Scientist: The target is a STAS/SEC14 domain-containing protein from Nannocystis, possibly just one domain of it, and the binder is a nanobody.

The target reads: MAIKTASQPLQLTREADIVHLVFRGPFVLEHARTVHEFLAQVMAETGRCYLLADMSQMDGIPTDTRRYVGEWHKQHTVSGVAVYGASFATRALATLMFQAVRIVGNQHIEMEFFRDEADARRWIADHAAERFGAAGGPHVVR

The starting nanobody reads: EVQLVESGGGLVQAGGSLRLSCVASGITLSDDFVAWYRQPPGNERDWVATIYGSNALYADSVKGRFTVSRDNAKNTLYLQMNSLEPEDTATYYCWDYDNDIWGQGTLVTVSS

In silico complex, binder last:
Amino acid sequence: MAIKTASQPLQLTREADIVHLVFRGPFVLEHARTVHEFLAQVMAETGRCYLLADMSQMDGIPTDTRRYVGEWHKQHTVSGVAVYGASFATRALATLMFQAVRIVGNQHIEMEFFRDEADARRWIADHAAERFGAAGGPHVVR
Amino acid sequence: EVQLVESGGGLVQAGGSLRLSCVASGITLSDDFVAWYRQPPGNERDWVATIYGSNALYADSVKGRFTVSRDNAKNTLYLQMNSLEPEDTATYYCWDYDNDIWGQGTLVTVSS
């Protein structure tokens, strides 16, 4: 897995079945392609993937990116999405982007907003425990 | 000039109805994700409803009472609000998600 530096527009790191994304600036189409290839790989390897997204420095999502995300979800999914640090404007964008995933991608993915990372991580842990049982957290589905 | 202009707000008794309009100029709404948001007094804006093509989504608090629709020939988004409750009192905004343009808002006041 390639680790991107803090100076990059998008930082992407893996923590077992959690993918941590840190946005700086707009989420453009080439960023989305990179993220989605990585998510598909994590899902294939583990059978579960949670997105943990820091949107505190996100500066918009261009229209082509929004459409690509919806199309990608026609054949792909993730286990859940936890967003933290988003302004009202960013929450509005993320909300409608995930409505596009629901309508265009025909997917039922839970997304929740939090003020900070700790609450977002707690939600992921609780969601994973409920959906995947007491052995929640990272494991390989057999 | 690109803008969205809401209208149709006003004072209405609980149980009543209003229809809000959002007229677009400088952009075309027909293939966009377009939404209604509302801001109750002293609170943040909350999502109300979204329309895309023939698909509509609603917040749980308004489902069954509000209907969003679009007239593409008039480049206009509508929000039909029935069975209004005092909790529906807010400034209502339309938003074109694809162009990231907000209207100025229209005030709805529901008296008990």

Where does it sit?

Colleague: On a helical surface, where the target's F88, A92, L96, A100 and I103 offer hydrophobic packing alongside polar Q99, R66 and R67. Numbering runs sequentially along each chain, without an antibody scheme. Structures and outcomes alike are computed, with each effect coming from a comparison of predicted interfaces.

Scientist: Take the nanobody's D31, in CDR1, which has no steady target contact. Is it a worse binder after D31P?

Colleague: Yes, it is predicted to bind far worse, with no reliable placement on the target. Contacts don't explain this, though proline may force the loop into an unsuitable shape.

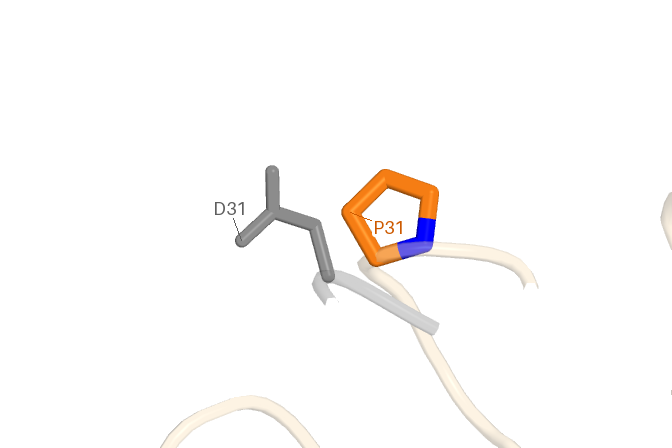
D31P, with no target residue near enough to draw; close-ups show old side chains in gray, new ones in orange and target residues in blue. Dashes in these pictures mark polar contacts in a single prediction; the description keeps to bonds found in a majority of the models.

Scientist: F33 in CDR1 touches the target's A100, and Y97 in CDR3 lies against its R66, L93 and L96. What is your verdict on F33L with Y97L?

Colleague: Unfavourable: predicted binding drops sharply, and the docking becomes uncertain. Leucine may fit poorly in place of either ring, but the pair can't be separated.

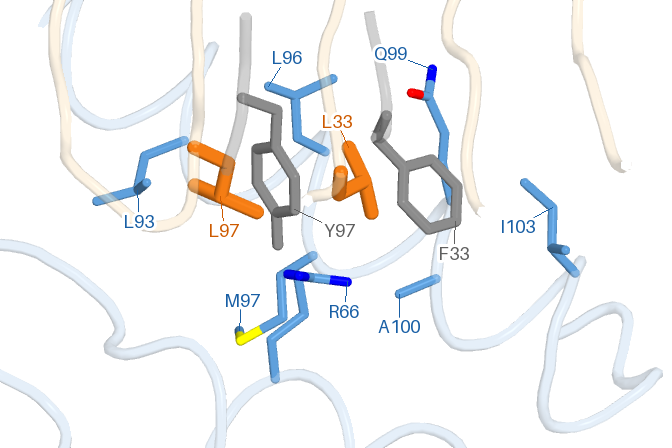
F33L and Y97L with target residues including R66, L96 and A100.

Scientist: L57 in CDR2 rests on the target's Q99, R102 and I103. Does binding survive L57D intact?

Colleague: No, it is expected to weaken greatly, and no convincing complex emerges. Despite the nearby arginine, a short, charged side chain probably makes a poor neighbour for I103.

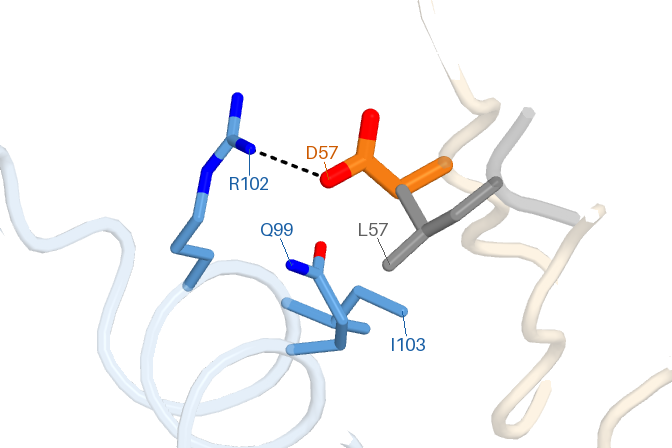
L57D with the target's Q99, R102 and I103.

Scientist: T50, also in CDR2, packs against the target's Q99 and hydrogen-bonds to it. Briefly, T50D and binding?

Colleague: It badly impairs modelled binding, leaving the pose unresolved. Burying a carboxylate there likely costs too much, since it must shed its water.

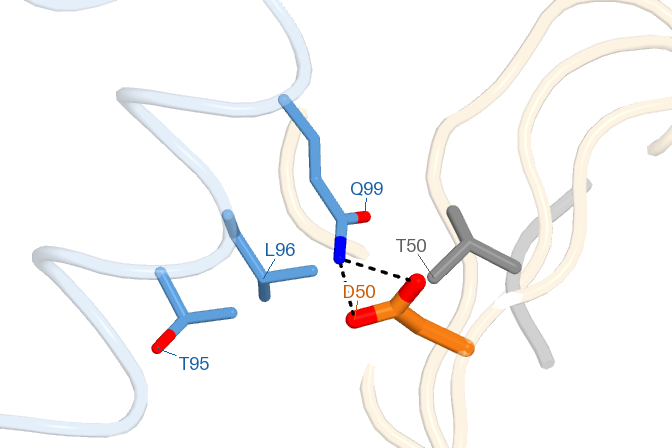
T50D with the target's T95, L96 and Q99.

Scientist: Now T50I, at that same Q99 contact, together with Y52F, whose CDR2 tyrosine touches the target's I103. Where does this design land?

Colleague: Far below the starting design in the predictions, without a dependable pose. Both mutations remove a hydroxyl, which may matter, but neither can be blamed individually.

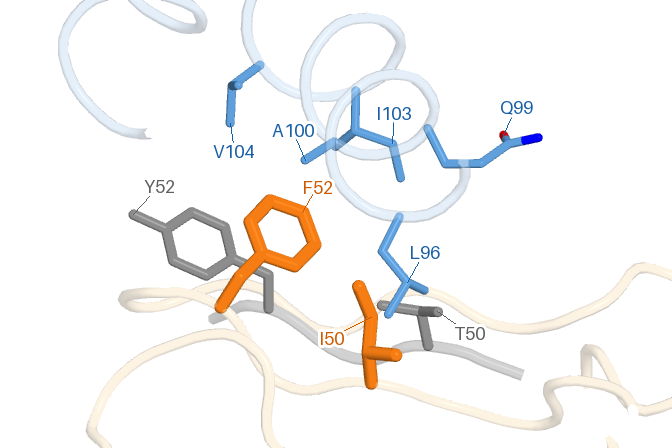
T50I and Y52F with target residues including Q99, I103 and V104.

Scientist: Back to Y97, against the target's R66, L93 and L96. Does binding get worse or better with Y97V?

Colleague: Most likely neither, by the prediction. Valine keeps only the target's L96, which the binder's W95 lets go of. Meanwhile binder D32 forms a salt bridge with target R67, and binder Y52 reaches target V104, perhaps compensating. The starting design remains the working design.

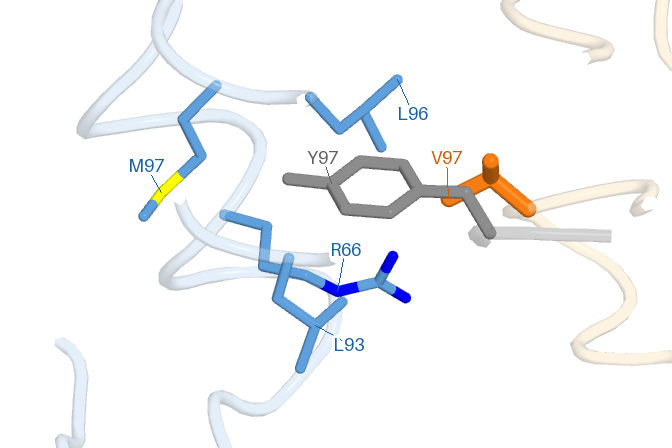
Y97V with the target's R66, L93, L96 and M97.

Scientist: In CDR3, W95 covers the target's A92, L93 and L96, while D98 forms a salt bridge with its R67. Is the nanobody a worse binder after W95V with D98F?

Colleague: No, it is predicted to bind better, and this becomes the working design. V95 touches just L96 on the target. F98 lies against the target's R66 and R67, with a backbone hydrogen bond to T63. Binder F33 gains target Q99 and I103, and framework Y37 hydrogen-bonds to the target's A92 backbone, though Y37 and the binder's W102 both leave target F88. A ring can pack well along arginines, and less bulk at 95 may let the binder reseat, but the credit belongs to the pair.

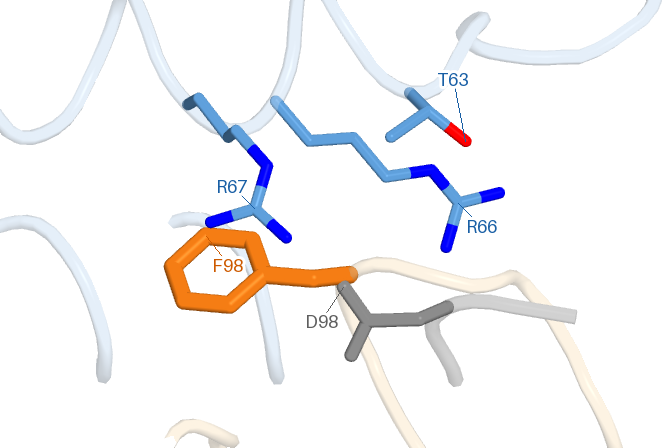
D98F with the target's T63, R66 and R67.

Scientist: Y52 now leans on the target's I103 and V104. What verdict would you give Y52D?

Colleague: Unfavourable: computed binding falls steeply, and the nanobody finds no trustworthy position. Aspartate presumably leaves those hydrophobic side chains uncovered and puts a charge beside them.

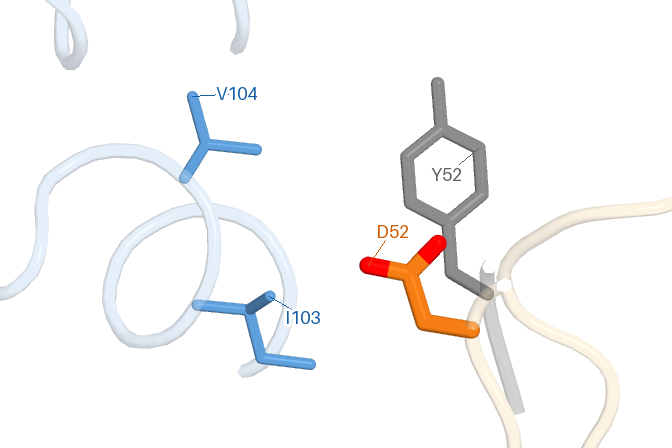
Y52D with the target's I103 and V104.

Scientist: F33 now meets the target's Q99, A100 and I103. Does binding come through F33W intact?

Colleague: No, it weakens considerably in the prediction. Tryptophan keeps Q99 and A100 but loses I103. Its double ring may be too wide to sit close to the helix.

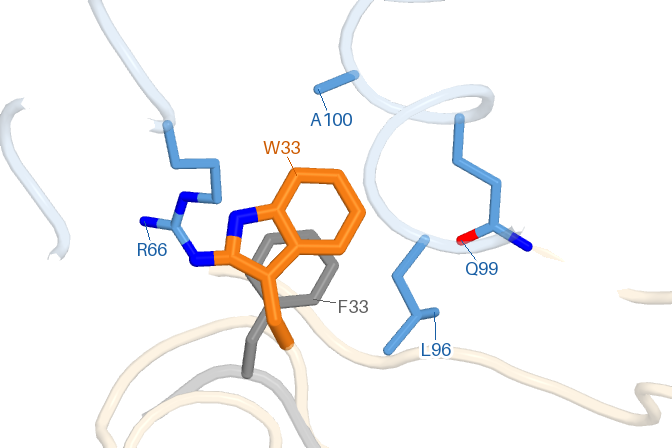
F33W with the target's R66, L96, Q99 and A100, the old binder laid onto the new pose.

Scientist: In the working design, Y97 packs against the target's R66, L96 and M97, with a backbone hydrogen bond to R66. In short, Y97R and binding?

Colleague: A large predicted loss, with no credible docking. Arginine would bring positive charge near the target's R66 and into a largely hydrophobic spot, probably disfavouring it on both grounds.

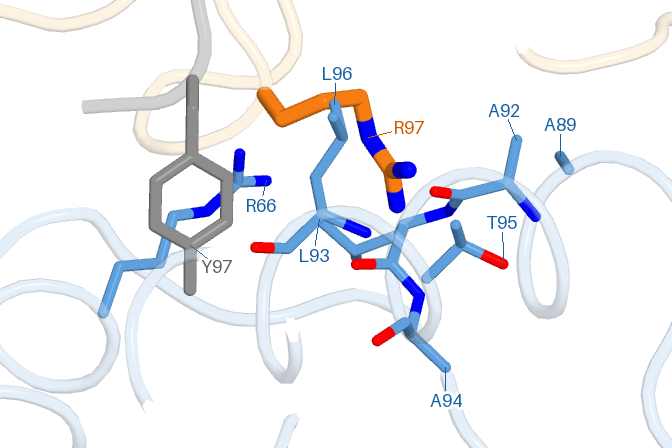
Y97R, laid onto the earlier design's pose, with target residues including R66, L93 and L96.

Scientist: Where does Y97A, replacing that same tyrosine, land relative to the working design?

Colleague: Far below it, as modelled, and again the pose is uncertain. A methyl group is likely too small to maintain the packing against the target's L96 and M97.

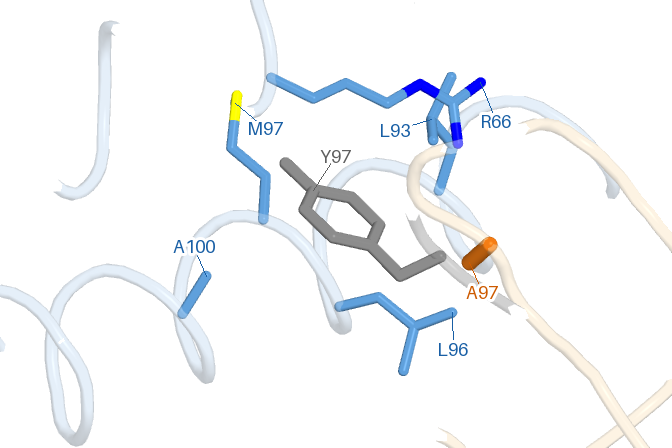
Y97A, laid onto the earlier design's pose, with target residues including R66, L96 and M97.

Scientist: And does binding get worse or better with Y97P there?

Colleague: Much worse, the predictions say, with no well-defined complex. Proline gives up the aromatic surface and constrains a backbone that hydrogen-bonds to the target's R66. Valine was tolerated, albeit in the starting design, so size alone may not be the problem.

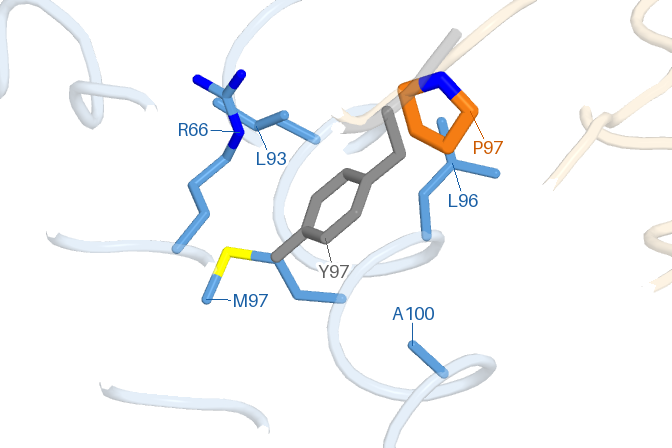
Y97P with target residues including R66, L96 and M97.

Scientist: Return to F33, on the target's Q99, A100 and I103. Is the nanobody a worse binder after F33Y?

Colleague: No, it is expected to bind about the same. Tyrosine keeps those contacts, adds L96, and hydrogen-bonds to the backbone of L96 and A100. Binder F98 also reaches target V104. The new bonds may only repay the cost of burying a hydroxyl. The working design keeps phenylalanine.

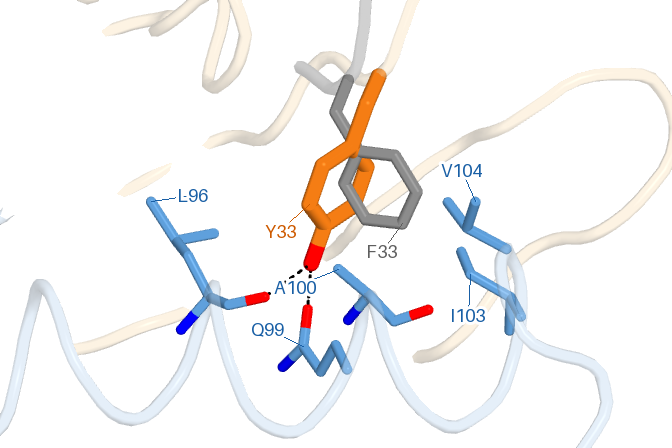
F33Y with target residues including L96, Q99, A100 and I103.

Scientist: L57 still touches the target's Q99, R102 and I103. Your verdict on L57Q?

Colleague: Neutral: predicted binding is flat, so leucine stays. Glutamine retains only I103. Binder T50 trades its hydrogen bond with target Q99 for packing on I103, and binder F98 gains target V104. Being longer than aspartate and uncharged, glutamine can plausibly still cover I103.

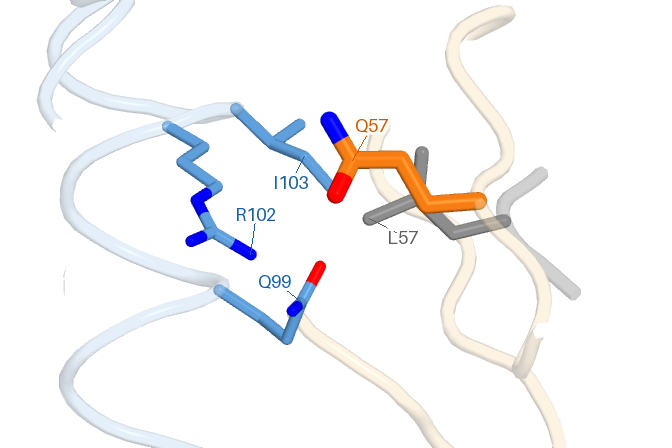
L57Q with the target's Q99, R102 and I103.

Scientist: V34 in CDR1 makes no consistent contact with the target. Does binding survive V34L?

Colleague: Yes, and it is predicted to improve, so the working design takes it. Leucine has no steady target contact either, leaving the gain unexplained by contacts. It might support the loop from within the nanobody's core.

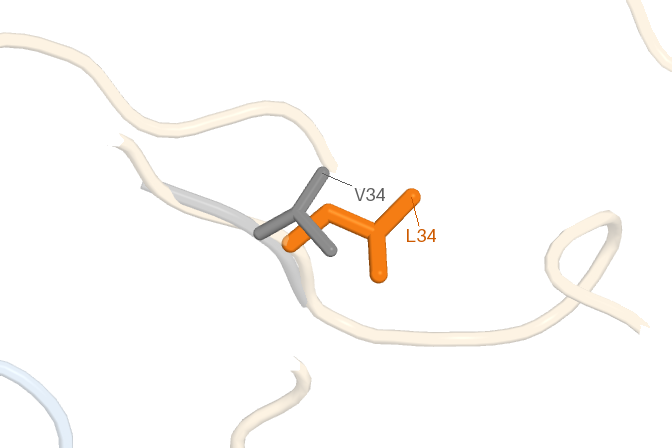
V34L, with no target residue near enough to draw.

Scientist: Next door, F33 now touches the target's Q99, A100, I103 and V104. Briefly, F33V and binding?

Colleague: It improves computed binding and joins the working design. Valine touches only the target's A100, but its neighbours adjust. Binder Y37 hydrogen-bonds to the target's L96 backbone, and binder Y97 reaches A100. Binder T50 gains target I103 while losing its hydrogen bond to Q99, and binder L57 also leaves Q99. A compact side chain may let the helix settle closer, consistent with tryptophan's poor showing.

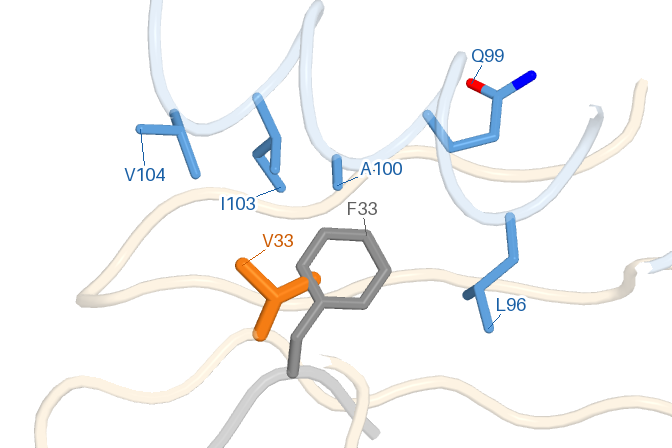
F33V with target residues including L96, Q99, A100 and I103.

Scientist: T50 now packs against the target's I103. Where does T50I alone land relative to the working design?

Colleague: On par in the predictions, so threonine stays. Isoleucine keeps I103 and adds the target's Q99 and A100, with no clear benefit. It may be tolerated because the hydrogen bond to Q99 is already gone. That casts suspicion on Y52F in the earlier pair, but the background has changed too much to be sure.

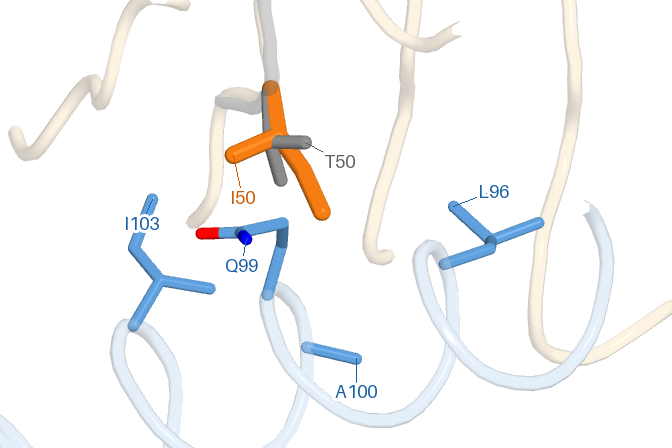
T50I with the target's L96, Q99, A100 and I103.

Scientist: Which design is best overall?

Colleague: The one carrying F33V, V34L, W95V and D98F. It is predicted to bind far better than the start, with a confidently modelled interface.

Its sequence is: EVQLVESGGGLVQAGGSLRLSCVASGITLSDDVLAWYRQPPGNERDWVATIYGSNALYADSVKGRFTVSRDNAKNTLYLQMNSLEPEDTATYYCVDYFNDIWGQGTLVTVSS

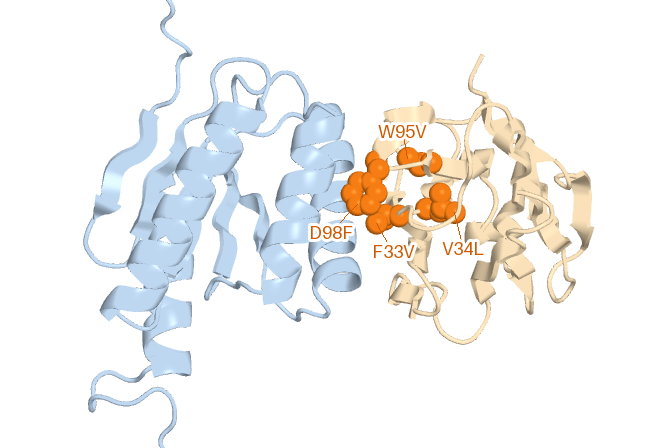
The final complex, with the target in pale blue, the binder in pale orange and side chains that differ from the start as orange spheres.

Scientist: So what does this target want from a binder?

Colleague: The predictions favour close, mostly hydrophobic cover of its helix from A92 to V104. On the binder, that means compact valine at 33 facing the target's A100, with leucine beside it at 34. Framework Y37 hydrogen-bonds to the helix backbone, and W47 covers the target's T95 and Q99. Around the target's I103, they favour tyrosine at binder position 52 and uncharged side chains at 50 and 57.

In CDR3, they favour Y97 against the target's R66, L96 and M97, and V95 paired with F98, whose ring lies along the target's R66 and R67. Binder D100 adds a salt bridge to R66, though no mutation tests it. The predictions argue against aspartate at binder positions 50, 52 and 57, tryptophan at 33, proline at 31, and arginine, alanine or proline at 97.